Designing a Minibinder for a Thioredoxin Domain

Let's begin with a phenylalanine on a loop of our target, offering an aromatic ring to an approaching helix. The target is a thioredoxin domain-containing protein from Gammaproteobacteria, possibly one domain of it, and our binder has 64 residues. Every structure and every effect on binding here comes from computation, with nothing measured.

Here is the target: MQDITSLEMLENLKREEDALLVLFGGRACNVCHSIKPKLIELIEAQYPKIKMVYVDCHDVTDVCAQEGVFTLPTLQIFFTGQRFIEEVRSFSLQKVMQEIERPYQLLFEG

And here is the starting binder: MSEEERRRERLEIARRMIEVQEELFEIEERIKESGDKEAEKEFKEFMDKVQDLFMEIGKELFGN

Computed backbone of the complex, before any changes:
């Protein structure tokens, strides 16, 4: 999972990538650190064309504020630069994996 | 105060809200490890309220 270090970096990825997953977290967020490896495993296994990136909202607060993220964890998934998923604080990875199946198939035609 | 100074101050507030949440997550983890289910439930309700407030403050400071 690639670390985001600037607003420009994230905006470029949103424009360049057909499918982008952004996990917003923090250094002392144990829930964030528990979710991250599980999310990597699930996405790599089922949705390998999704690019995954991580934003540390303590380190790059301007990125989080720009995206409207003020609580942790937050998960956003974009297809063709449009945000399809936003989950805040408490969310089911299994439910997210079910919800993105249709747009992923439509975009990549499986 | 300039527009840039106002934005810098708003970002500092947002960063501190993130830091507070990180500290509260550490407390929450210790409560879970204690096995005290009543304290865990009460802290979750408190945490939900704090995060609701921080979202509203963030929206107010940074617009829509």
């Amino acid at each position: 999972m690639q670390d985001i270090t600037s607003l420009e970096m994230l905006e470029n990825l949103k424009r360049e990538e057909d499918a982008l997953l952004v996990l917003f977290g923090g250094r002392a967020c144990n829930v964030c650190h528990s979710i991250k490896p599980k999310l990597i495993e699930l996405i790599e296994a089922q949705y390998p064309k999704i690019k995954m990136v991580y934003v540390d909202c303590h380190d790059v607060t301007d990125v989080c504020a720009q995206e409207g993220v003020f609580t942790l964890p937050t998960l956003q998934i974009f297809f063709t630069g449009q945000r399809f998923i936003e989950e805040v604080r408490s969310f089911s990875l299994q439910k997210v994996m079910q919800e993105i199946e249709r747009p992923y198939q439509l975009l990549f035609e499986g | 105060m300039s527009e840039e100074e106002r934005r810098r101050e708003r970002l500092e507030i947002a960063r501190r809200m993130i830091e507070v949440q990180e500290e509260l997550f550490e407390i929450e983890e210790r409560i879970k490890e204690s096995g005290d289910k009543e304290a865990e439930k009460e802290f979750k309700e408190f945490m939900d309220k704090v995060q609701d407030l921080f979202m509203e403050i963030g929206k107010e400071l940074f617009g829509n």

That phenylalanine is the target's F70, followed by T71 and L72, and both binder helices meet this loop. The first helix also reaches the target's H58 and the loop from G26 to C29, while the second reaches its R89. Each candidate makes one mutation in the baseline, the best design so far.

1. We start with M55Y, and according to the prediction it binds far worse than the baseline. The methionine, on the binder's second helix, rests against the target's F70 and T71. Tyrosine forms a backbone hydrogen bond with T71 and reaches V88, but leaves F70. Contacts shift along the first helix too, suggesting that the rigid ring changes how the binder sits.

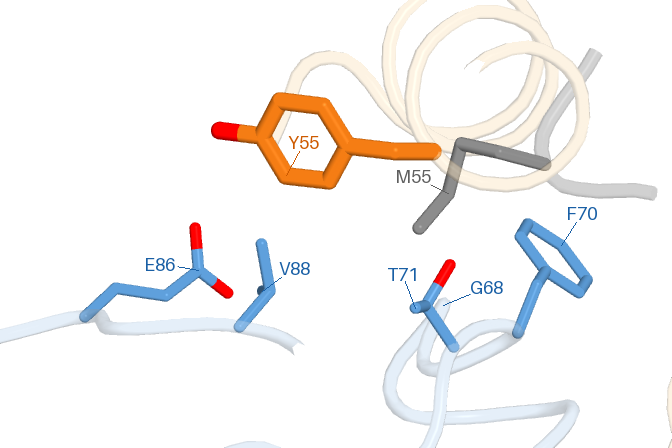
M55Y beside the target's F70, T71 and V88, with the old side chain gray, the new one orange and target residues blue. Here and below, any dashes link polar atoms that lie close in one sampled model; the text goes by what most predictions agree on, which may be fewer bonds.

2. Next is R15N, with no real change in predicted binding. The arginine, on the first helix, leans on the target's T61. Asparagine keeps that contact and adds hydrogen bonds to T61 and the H58 backbone. Extra bonds need not help, perhaps because they replace bonds to water. We keep arginine.

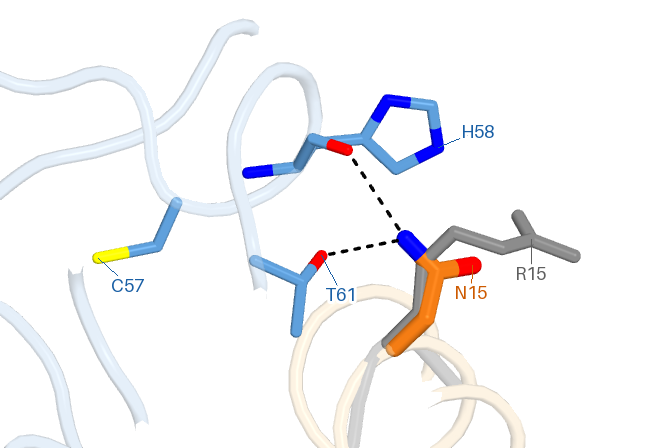
R15N with the target's C57, H58 and T61.

3. For M55L, the modelled interface binds far worse. Leucine keeps the target's T71 but, like tyrosine, trades F70 for V88, and again the first helix rearranges its contacts. Being hydrophobic is apparently not enough: methionine's flexible, unbranched chain may fit where these two shapes cannot.

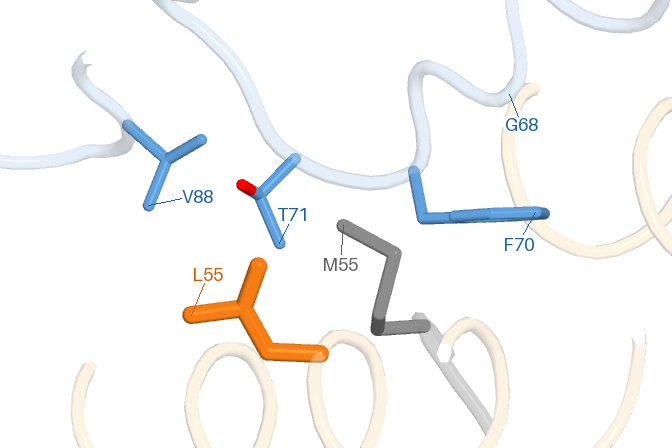
M55L near the target's F70, T71 and V88.

4. The prediction has I18V binding about as well as the baseline. This first-helix isoleucine nestles against the target's C57, H58 and L72. Valine, a carbon smaller, holds C57 and H58 but lets go of L72, so that contact seems dispensable on its own. Isoleucine stays.

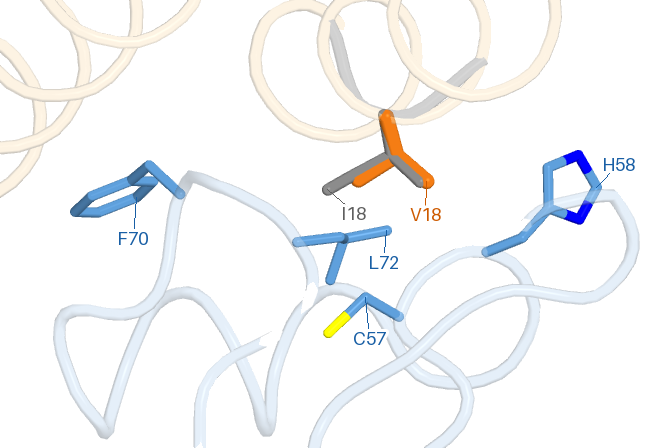
I18V among the target's C57, H58, F70 and L72.

5. Now Q21E, a large step back in computed binding. From the first helix, glutamine hydrogen-bonds to the backbone of the target's F70 and L72 and touches T71. Glutamate retains the L72 bond but loses the one to F70. An amide can both donate and accept hydrogen bonds, whereas a carboxylate only accepts, which probably leaves a backbone carbonyl without its partner.

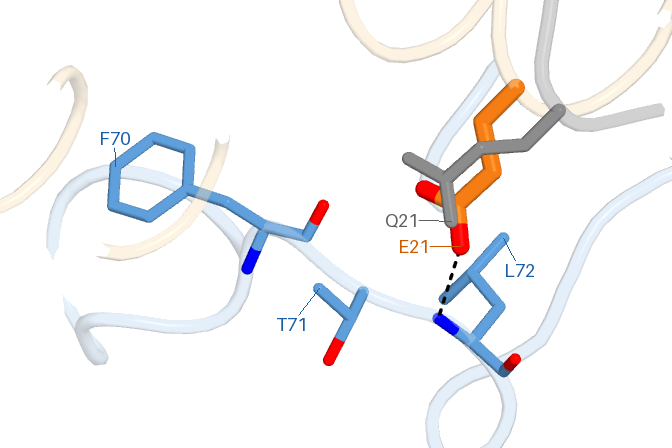
Q21E at the target's F70, T71 and L72.

6. With E19R, the interface is expected to bind far worse. The first-helix glutamate lies against the target's H58 and hydrogen-bonds to it. Arginine bonds instead to the H58 backbone and T61, and the binder's I18 slips off H58 and L72. The histidine side chain seems to prefer an acidic partner.

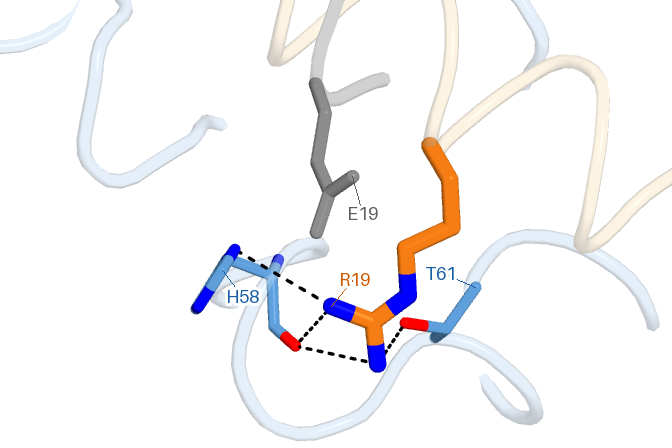
E19R with the target's H58 and T61.

7. According to the prediction, E22Y binds far worse than the baseline. This glutamate, also on the first helix, sits against the target's G26 and A28 and hydrogen-bonds to the backbone of R27 and A28, despite the like charge of the target's D56 nearby. With tyrosine, the binder cannot be placed reliably, so we have no new contacts to read. Losing those backbone bonds is a plausible cause.

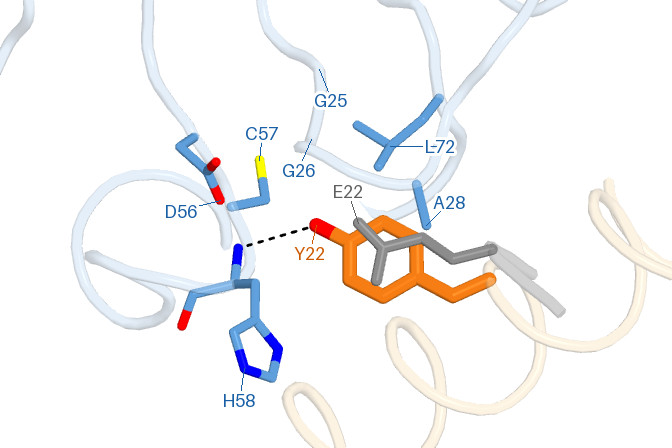
E22Y near the target's G26, A28, D56 and H58.

8. Take Q51E: another sharp decline in predicted binding. The second-helix glutamine touches the target's T71 and R89 and hydrogen-bonds to the L72 backbone. Glutamate loses that bond and forms a salt bridge with R89, which also pairs with the binder's D48 and abandons its D52. The new charge pairs apparently cannot replace what is lost.

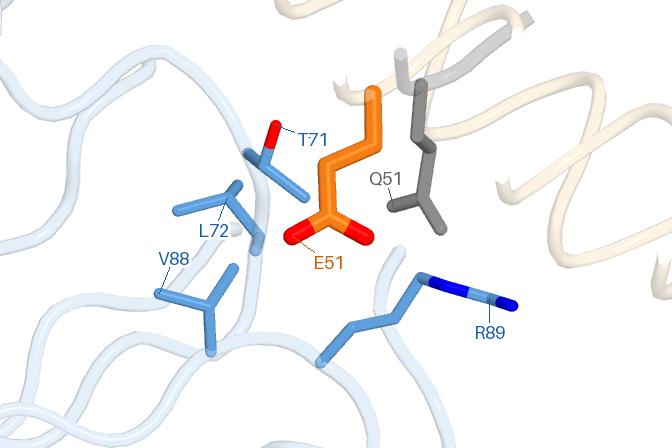
Q51E with the target's T71, L72, V88 and R89.

9. For E22T, the computed interface binds far worse. Again no dependable arrangement of the complex emerges. Threonine is polar, but probably too short to reach the backbone of the target's R27 and A28 as glutamate does. Bulk alone, then, cannot be the trouble at this position.

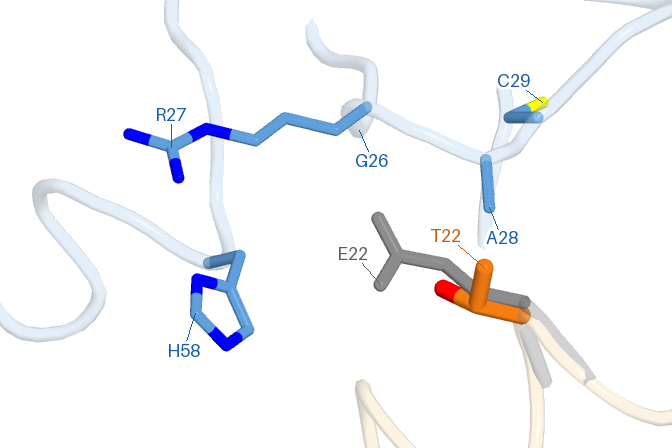
E22T, laid onto the earlier design's pose, beside the target's loop from G26 to C29.

10. K59I is predicted to bind worse than the baseline. On the second helix, lysine and isoleucine alike only graze the target's F70. Elsewhere, the binder's F25 gains a contact with the target's A28, and its E29 a hydrogen bond to the target's N30. The contacts do not explain the decline.

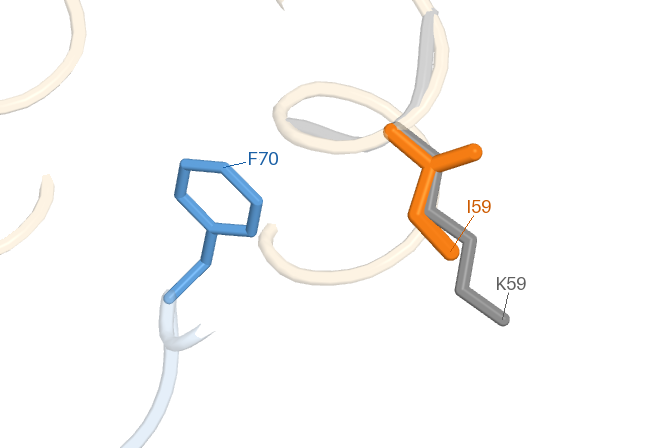
K59I near the target's F70.

11. Then comes R7Y, an improvement in modelled binding. Early in the first helix, arginine scarcely meets the target's Q66, while tyrosine hydrogen-bonds to it. The stiffer side chain may hold a polar group in place more easily, though contacts also shift elsewhere, with the binder's M55 losing the target's F70. That loss alone therefore need not be costly. R7Y joins the baseline.

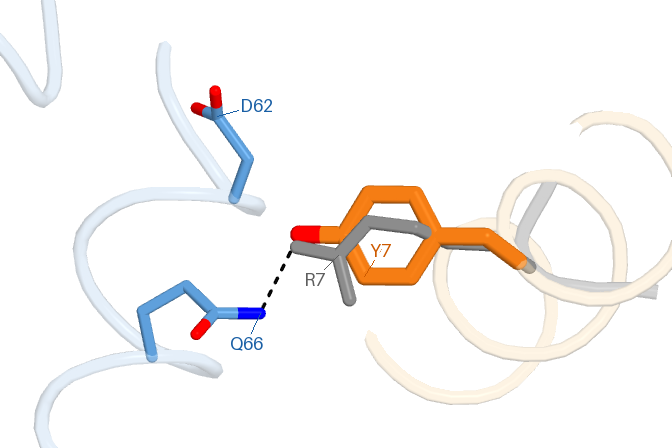
R7Y with the target's D62 and Q66.

12. For F25Y, the interface is predicted to bind better. In the current baseline, this first-helix phenylalanine touches the target's A28, C29 and L72. Tyrosine gives up A28, keeps C29 and L72, reaches V31 and P73, and makes backbone hydrogen bonds with N30 and L72. An aromatic ring with a hydroxyl seems to suit a hydrophobic patch edged with exposed backbone. We carry F25Y forward alongside R7Y.

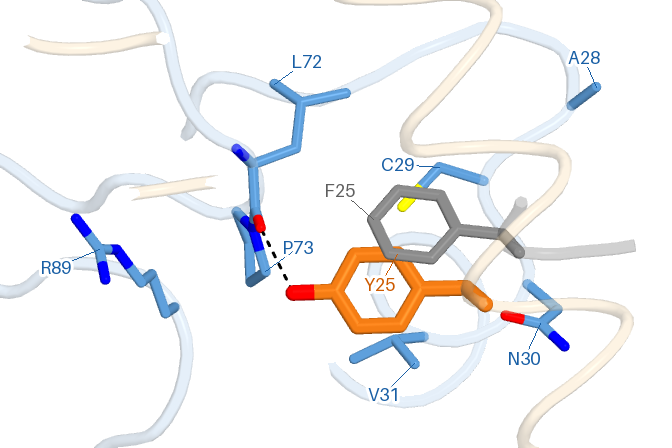
F25Y among the target's C29, N30, V31, L72 and P73.

13. The prediction puts E22A far below this baseline in binding. Glutamate now touches the target's G26, A28 and C29 and still bonds to the R27 and A28 backbone. Alanine keeps only a touch on A28. Together with tyrosine and threonine, this suggests that the loop needs both glutamate's reach and its carboxylate, which can accept hydrogen bonds from backbone NH groups.

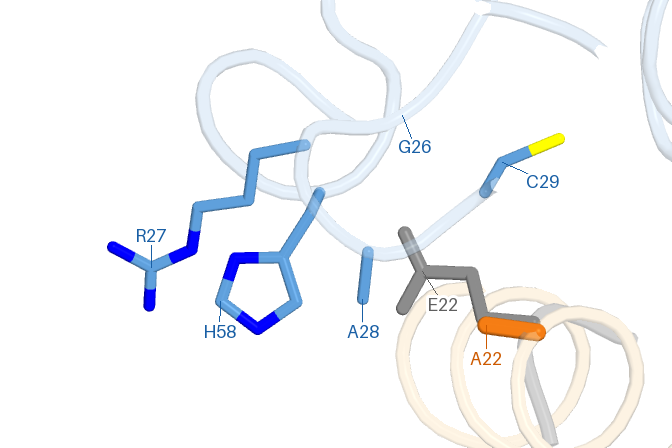
E22A beside the target's G26, R27, A28 and C29.

14. Now G58W, a steep fall in computed binding. The glycine, on the second helix, just brushes the target's F70, and with tryptophan the binder finds no trustworthy placement. What looks like spare room may be clearance that the helix needs, though we cannot confirm a clash.

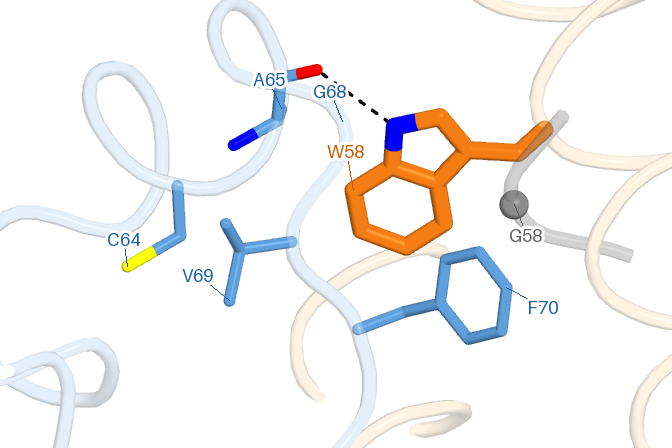
G58W near the target's A65, G68, V69 and F70.

15. With D52E, the modelled interface binds far worse. The second-helix aspartate makes a salt bridge with the target's R89. Glutamate has the same charge and an extra carbon, yet holds no lasting contact with the target. R89 pairs with the binder's D48 instead, and its backbone hydrogen bonds with the binder's D48 and Q51 disappear. Length seems to matter as well as charge.

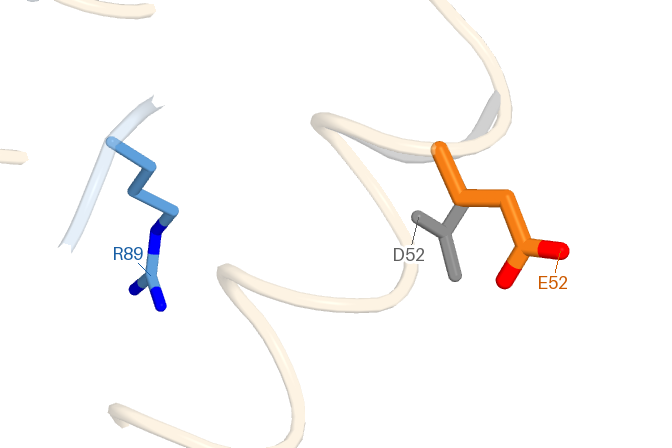
D52E with the target's R89.

16. According to the prediction, Q21N binds far worse than the baseline. Asparagine keeps the amide and still touches the target's T71, but loses the backbone bonds to F70 and L72. The binder's R15, I18 and E19 also lose their contacts with the target's H58. Recalling Q21E, we can infer that this position needs an amide at glutamine's length.

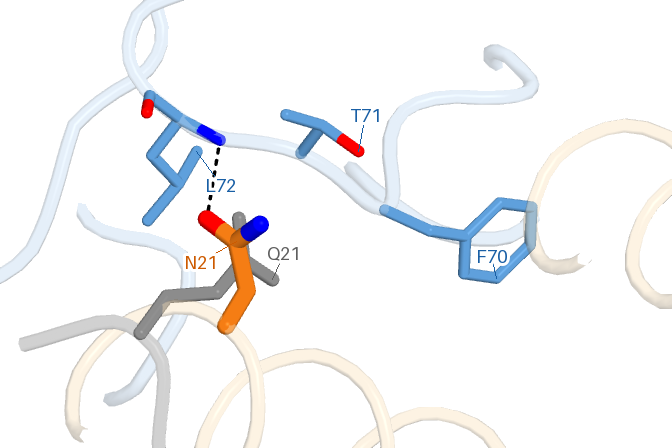
Q21N at the target's F70, T71 and L72.

Our best design is therefore the starting binder with R7Y and F25Y. It is predicted to bind far better than the start, and its interface is modelled with confidence.

Its sequence is: MSEEERYRERLEIARRMIEVQEELYEIEERIKESGDKEAEKEFKEFMDKVQDLFMEIGKELFGN

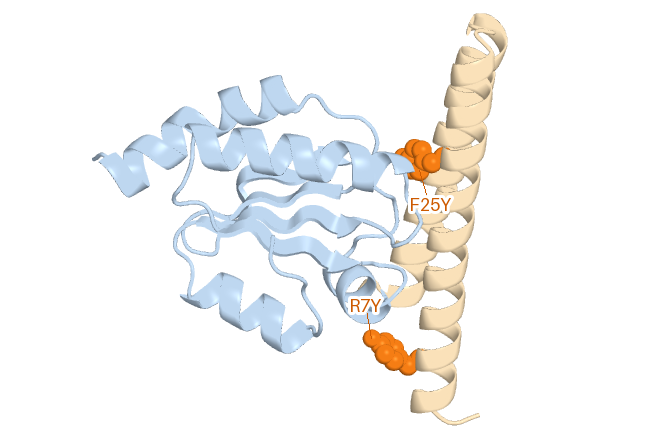
The final complex, with the target pale blue, the binder pale orange and the side chains that differ from the start as orange spheres.

So what does this target want? Above all, the predictions favor side chains that meet its exposed loop backbone at the right distance. On the binder, that means glutamines at 21 and 51 for the loop from F70 to L72, glutamate at 22 for R27 and A28, and tyrosine at 25 for the patch around C29, L72 and P73. They also favor tyrosine at binder position 7 facing Q66, glutamate at 19 facing H58, aspartate at 52 facing R89, and methionine at 55 against F70 and T71. Binder positions 15 and 18 are more forgiving, accepting asparagine and valine respectively.

The predictions argue against turning either glutamine into an acid, shortening 21 or 22, lengthening 52, or reversing the charge at 19. They also disfavor tyrosine at 22, leucine or tyrosine at 55, tryptophan at 58 and isoleucine at 59. At this site, a similar side chain is often a poor substitute, and a new hydrogen bond or salt bridge has to be weighed against the contacts it displaces.